Changing a nanobody against a pentacotripeptide-repeat region

The surface this nanobody covers is a largely helical face, where aromatic and aliphatic side chains lie among acidic and basic ones. It belongs to the pentacotripeptide-repeat region of a PRORP domain-containing protein from flowering plants (Mesangiospermae).

Target sequence: MPQNGINPNTSTYNTMIAMFCHHRKEQQALQYLKNLENSPYCKPDVQSFYPLLKLYLRDGKTDKCLILLDDMVKKHHLCLDLAAFTLLIHGLCRANNCKWAYQLFREMIRQNIMPKYLTCSLLLKEVKEKNMYDAAAMIEDFMKKMKSS

Starting nanobody: QVQLQESGGGLVQPGGSLRLSCAASGFSIRDAIMGWFRQAPGKEREFVAASDFLGLRTNYADSVKGRFTISTDNAKNTVYLQMNSLNSGDTAVYYCAAADLTVDYIDRPEEYDYWGQGTQVTVSS

Structure prediction before any mutation:
Amino acid sequence: MPQNGINPNTSTYNTMIAMFCHHRKEQQALQYLKNLENSPYCKPDVQSFYPLLKLYLRDGKTDKCLILLDDMVKKHHLCLDLAAFTLLIHGLCRANNCKWAYQLFREMIRQNIMPKYLTCSLLLKEVKEKNMYDAAAMIEDFMKKMKSS
Amino acid sequence: QVQLQESGGGLVQPGGSLRLSCAASGFSIRDAIMGWFRQAPGKEREFVAASDFLGLRTNYADSVKGRFTISTDNAKNTVYLQMNSLNSGDTAVYYCAAADLTVDYIDRPEEYDYWGQGTQVTVSS
Repeated sequence: MPQNGINPNTSTYNTMIAMFCHHRKEQQALQYLKNLENSPYCKPDVQSFYPLLKLYLRDGKTDKCLILLDDMVKKHHLCLDLAAFTLLIHGLCRANNCKWAYQLFREMIRQNIMPKYLTCSLLLKEVKEKNMYDAAAMIEDFMKKMKSS
Repeated sequence: QVQLQESGGGLVQPGGSLRLSCAASGFSIRDAIMGWFRQAPGKEREFVAASDFLGLRTNYADSVKGRFTISTDNAKNTVYLQMNSLNSGDTAVYYCAAADLTVDYIDRPEEYDYWGQGTQVTVSS
């Protein structure tokens, strides 16, 4: 809630969202995010969503993670960066949703954001374990190109 | 059991608008490529629009680009096709379809495993 004569900025909201996520207070974090989204004075940025994404991925709640990503991309027109893609790919793999991890990997490459070798290696292992052989072939081809450059 | 049920078709005058709905059951639209195809009498089924849930892979046929918009309602597990500026060339049965998220080509009907029964759209002169 805004204090008398002082309007919270995005950084203020992000601090509260991160604090509530650290304490696993999902509903309170979501309320602060909702207030930020509806604020006439400031707008969400990637840091507004990052703590909730981490919380959902840690808890294996991949459906809530995807809904939040939809808001980030479609409602707020936010672009994912290397850190966000890495967080999502690794977290989705741990949450047993490597199909979405692979989809994000392809998008990361399409945007010319180079995945780290460890991210490629992790994803390759996961898609092989799930018998996603076409995905595995794509990742292996990409990794060969990384070595040759 | 996967089911796709289209609705919202009908008769409309040229220049008019319609919104088609496709209610999905048996799976989450968040985990699929959702597409719209259409088939006019005597013609092959043709691609209209498709997208993943996040819109990372979104495509429209050239004939509808700028006039049609694919969208979703997560709470209802439903995909929409907003059709504006309709003309007689848009008259067809419109089909909703779903494909595995990882398919290589979202504009090819052979990539889609599940199909609705279709809804008729007729643009009268």

Every structure here is modeled, and every verdict on binding is a prediction from the modeled interface, not a measurement. Numbering runs sequentially along each chain, without an antibody scheme. Each step changes the binder's parent sequence, meaning the best design so far.

We begin with D52W, D100Y and T102S. In CDR2, Asp52 lies against target Trp100 and hydrogen-bonds to target Gln103. In CDR3, Asp100 forms a salt bridge with target Lys99, and Thr102 rests on target Lys99 and Tyr102. Predicted binding deteriorates, and the variant has no reliable placement. Two aromatic rings replacing small acids could crowd the interface, though the changes cannot be judged separately.

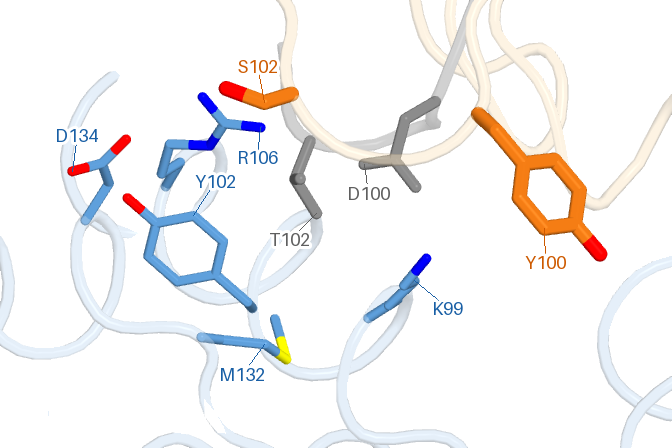
T102S and D100Y, laid onto the parent's pose near target Lys99, Tyr102 and Met132, with old side chains gray, new ones orange and target residues blue. In every panel, a dashed line is a polar contact in that particular model; the description keeps to bonds found in a majority of the models.

R30Q changes a CDR1 arginine that pairs with target Asp63, leans on Ile67 and makes a backbone hydrogen bond to Trp100. Set against the parent sequence, this variant is a weaker predicted binder. Its position is uncertain, but glutamine may fail to replace either the charge or the packing of arginine's aliphatic stem.

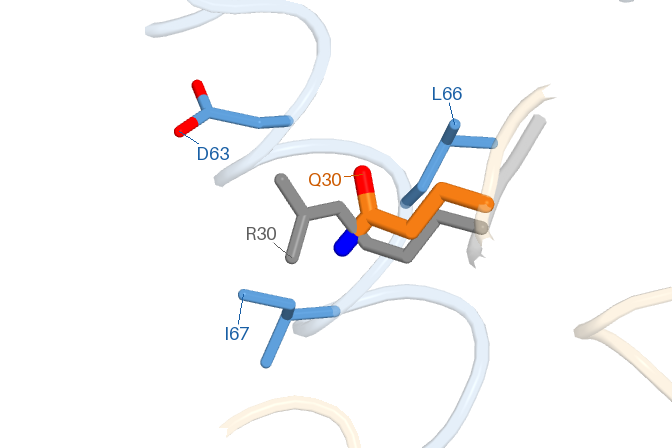
R30Q with target Asp63, Leu66 and Ile67.

D100E lengthens by one methylene the acid that pairs with target Lys99. This form is expected to grip less tightly, and it does not dock convincingly. Since the charge is unchanged, reach and geometry probably matter here.

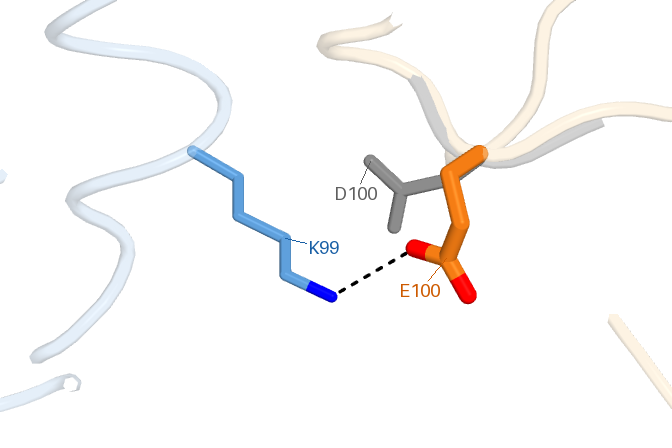
D100E with target Lys99.

Next come G55E, L101Y and T102V. Gly55 in CDR2 grazes target Lys74, Leu101 in CDR3 sits on target Lys99 and Trp100, and Thr102 meets target Lys99 and Tyr102. The combination is likely detrimental to binding, and no dependable complex emerges. Tyrosine could be too bulky for the leucine's place, but any of the three might contribute.

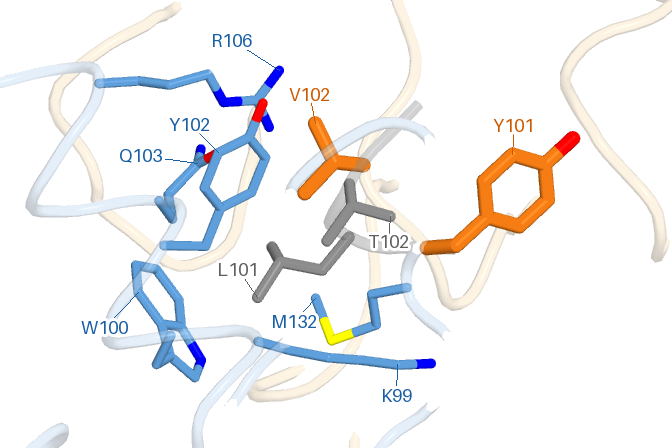
L101Y and T102V, laid onto the parent's pose by target Lys99, Trp100 and Tyr102.

D52S, L54V and V103T follow. Asp52 touches target Trp100 and Gln103, Leu54 in CDR2 nestles against target Leu69, Asp70 and Trp100, and Val103 in CDR3 just brushes target Arg106. In the model this looks like a worse binder than the parent sequence, with no settled orientation. Shortening the leucine may sacrifice hydrophobic packing, although it is not the only suspect.

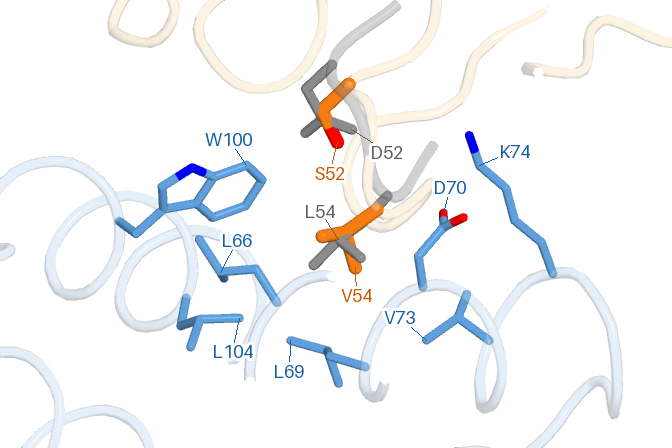
L54V and D52S with target Leu69, Asp70 and Trp100.

L101W replaces only the leucine resting on target Lys99 and Trp100. The modeled complex appears less stable than the parent's. There is no trustworthy geometry to inspect, but the indole may be too large for this spot.

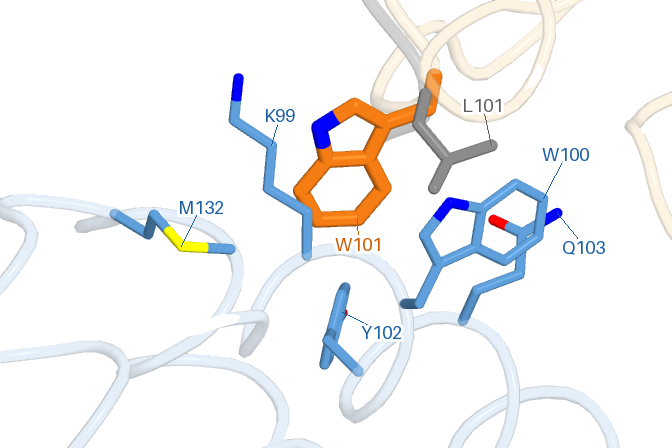
L101W with target Lys99, Trp100 and Gln103.

The next step joins D52E, D100N and T102S, at the residues contacting target Trp100 and Gln103, Lys99, and Lys99 and Tyr102, respectively. Computed binding declines, and the nanobody's placement is unresolved. Asparagine cannot form the salt bridge, which is one plausible cost alongside a longer acid and a lost methyl group.

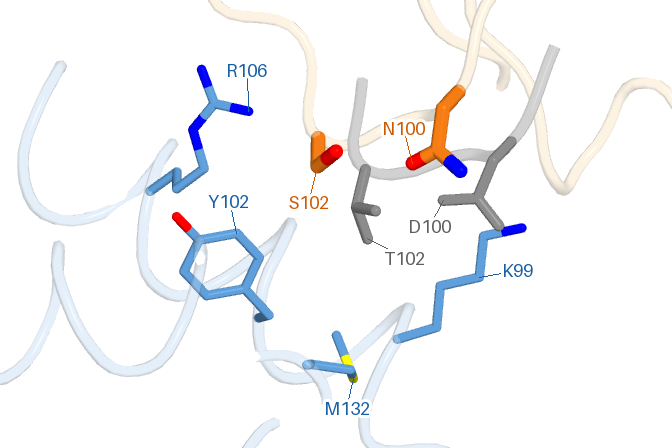
T102S and D100N with target Lys99, Tyr102 and Met132.

D52S by itself removes the carboxylate beside target Trp100 and Gln103. The variant is predicted to be a weaker binder than the parent sequence, and its contacts cannot be assigned. Serine presumably lacks the reach or charge that suits aspartate to this site. This change could also account for the earlier result with L54V and V103T.

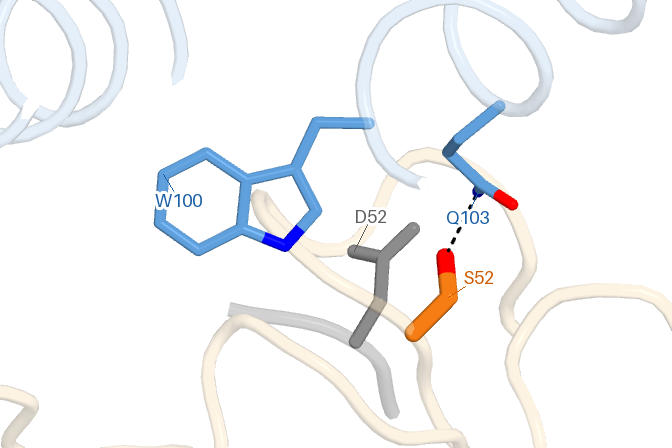
D52S with target Trp100 and Gln103.

Now D52R, R57Q and T102V go in together. Asp52 contacts target Trp100 and Gln103, Arg57 in CDR2 sits near the like-charged target Arg106, and Thr102 touches target Lys99 and Tyr102. The predicted grip loosens, with no credible binding mode. Any relief of repulsion at position 57 may be outweighed by the long, positive side chain at 52.

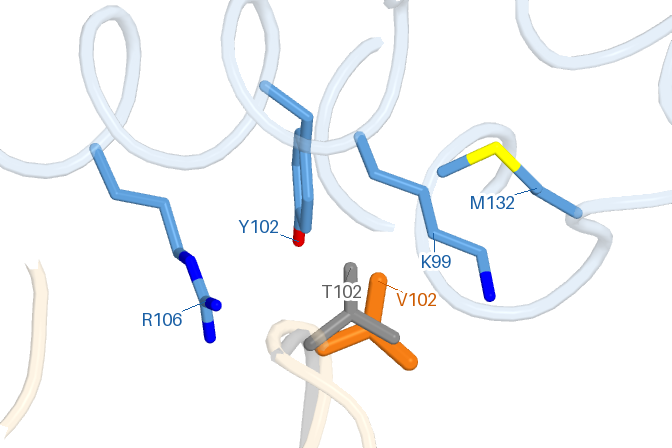
T102V, laid onto the parent's pose near target Lys99, Tyr102 and Met132.

R30S shortens the residue that reaches target Asp63 and Ile67 and bonds through its backbone to Trp100. The change is likely unfavorable for binding, and the model cannot place the variant securely. Like glutamine, serine is neutral and polar, and probably offers too little packing to offset the lost charge.

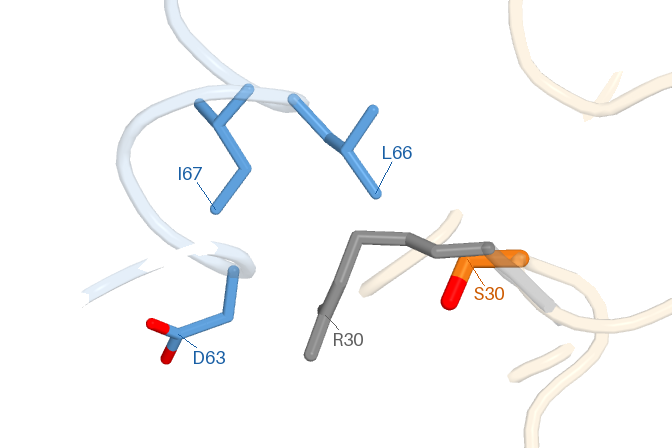
R30S with target Asp63, Leu66 and Ile67.

F53Y adds a hydroxyl to the CDR2 phenylalanine that lies on target Asp70 and makes a backbone hydrogen bond to Lys74. By prediction, it looks a poorer binder than the parent sequence. With no firm structure I can only suggest that the hydroxyl lacks room or a polar partner.

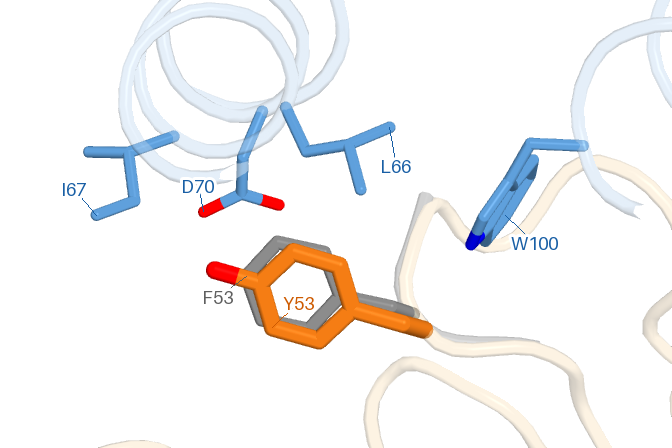
F53Y with target Leu66, Ile67, Asp70 and Trp100.

D31S changes a CDR1 aspartate that only skims target Leu66 and Trp100. The computed complex appears far more stable, and this variant becomes the parent sequence. Ser31 makes no persistent contact with the target, so new contacts at this position do not explain the gain. Perhaps the aspartate was costly to hold beside hydrophobic residues on a helix that also carries target Asp63 and Asp70.

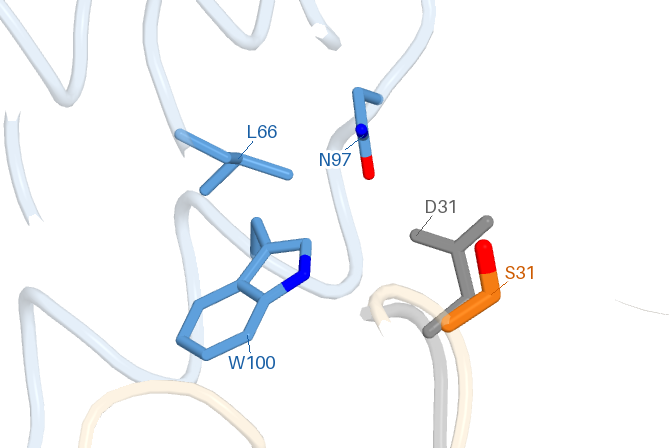
D31S with target Leu66, Asn97 and Trp100.

With Ser31 in place, L54A trims the leucine that contacts target Leu69, Asp70 and Trp100. Predicted binding deteriorates sharply, and a well-defined pose is lost. Alanine probably leaves a gap where leucine supplies substantial nonpolar contact.

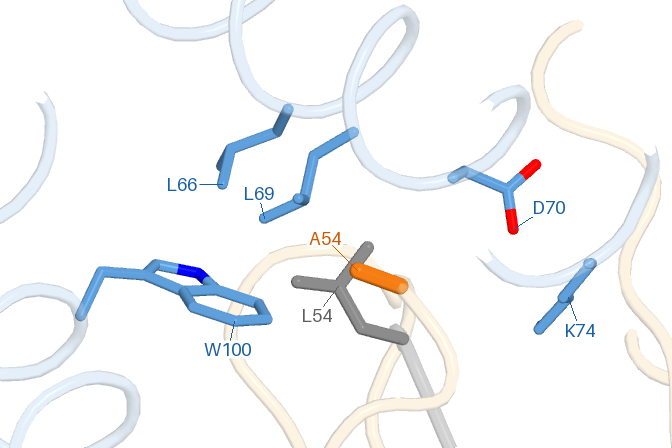
L54A with target Leu69, Asp70 and Trp100.

L101F changes a leucine that now lies against target Lys99, Trp100 and Gln103, with a backbone hydrogen bond to the last. The variant is a much weaker predicted binder than the parent sequence and has no assured placement. Together with the tryptophan result, this suggests that hydrophobicity is not enough and that a rigid ring is the wrong shape.

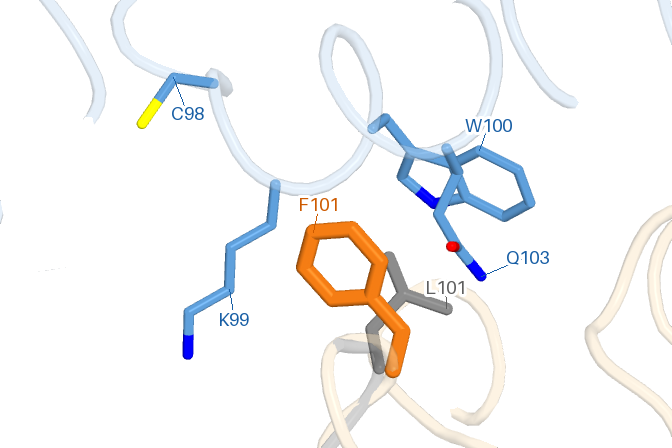
L101F, laid onto the parent's pose by target Lys99, Trp100 and Gln103.

I33Y, R57M and T102A span all three CDRs. Ile33 lightly touches target Gln103, Arg57 lies against target Arg106 despite their like charges, and Thr102 here meets target Lys99, Tyr102 and Met132. This form is expected to grip far less tightly, and it docks without confidence. Crowding by tyrosine or lost packing with alanine could be responsible, and the methionine's effect is hidden.

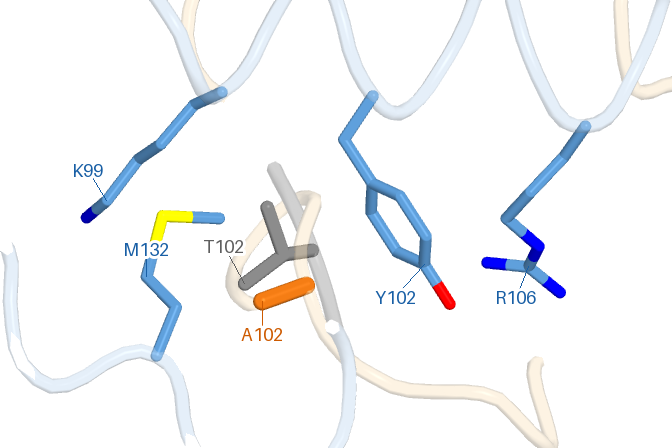
T102A with target Lys99, Tyr102 and Met132.

R30I replaces the arginine that, in this parent, contacts target Asp63 and Leu66, keeping its salt bridge to Asp63 and its backbone bond to Trp100. The change is likely beneficial for binding and is carried forward. Ile30 fits against target Asp63, Leu66 and Ile67 and retains the backbone bond, while binder Phe53 gains contact with target Ile67. The salt bridge thus seems dispensable when good nonpolar packing replaces it. Glutamine and serine offer little of that, though they were tried before Ser31 was present.

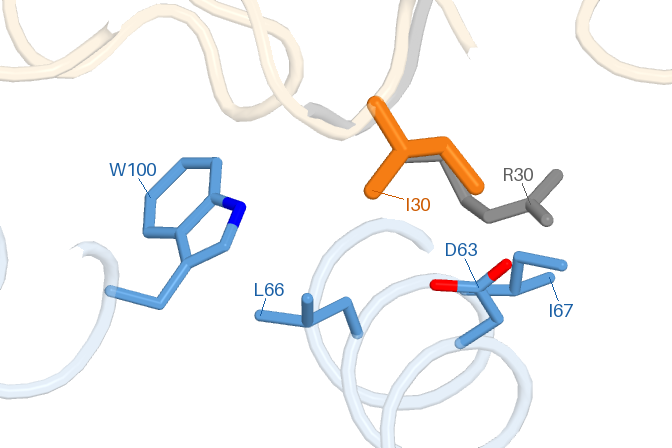
R30I with target Asp63, Leu66, Ile67 and Trp100.

G55S, T102V and E111K come next. Gly55 hardly reaches target Lys74, Thr102 rests on target Lys99 and Tyr102, and Glu111 in CDR3 has no lasting target contact. The variant looks like a better binder in the model, and all three changes are kept. Ser55 hydrogen-bonds to target Lys74, Val102 extends its packing to target Met132, and Lys111 stays clear of the interface. The new bond and the more hydrophobic valine are both plausible contributors, but neither is isolated. Valine's earlier appearances in weaker predicted binders probably reflect the accompanying changes or the different background.

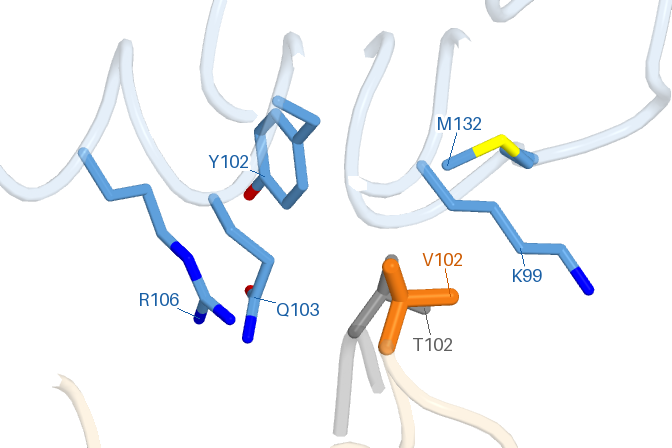
T102V with target Lys99, Tyr102 and Met132.

That variant is the best design overall, carrying R30I, D31S, G55S, T102V and E111K. Its interface is modeled with confidence, and it is predicted to bind far better than the starting nanobody.

Final nanobody: QVQLQESGGGLVQPGGSLRLSCAASGFSIISAIMGWFRQAPGKEREFVAASDFLSLRTNYADSVKGRFTISTDNAKNTVYLQMNSLNSGDTAVYYCAAADLVVDYIDRPEKYDYWGQGTQVTVSS

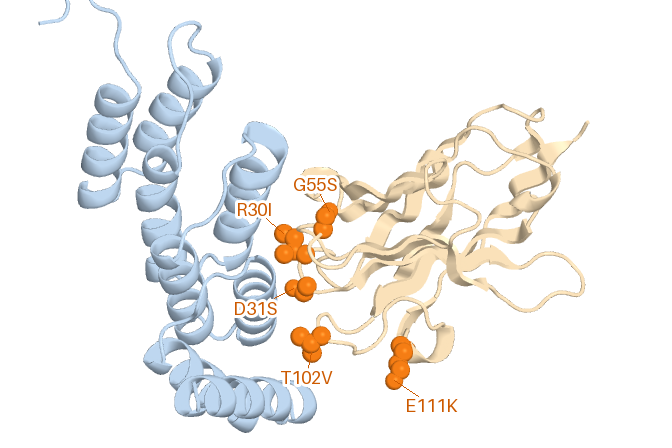
The final complex, with the target pale blue, the binder pale orange and side chains that differ from the start as orange spheres.

The predictions favor closely fitting nonpolar side chains around target Trp100 and the patch formed by Leu66, Ile67 and Leu69. On the binder, that means isoleucine at 30, phenylalanine at 53 and leucine at 54 and 101, with backbone hydrogen bonds from 30, 53 and 101 to target Trp100, Lys74 and Gln103. They also favor aspartate at 100, paired with target Lys99, aspartate at 52, against target Trp100, and a small, neutral serine at 31. Ser55 by target Lys74 and Val102 by target Tyr102 and Met132 are supported only as part of a group with Lys111.

The predictions argue against aromatic rings at 101, a hydroxyl on the ring at 53, alanine at 54, serine at 52, a longer acid at 100 and neutral polar residues at 30. Like charges remain between binder Arg57 and target Arg106, and between binder Asp104 and target Asp134, but no step shows whether removing them alone would help.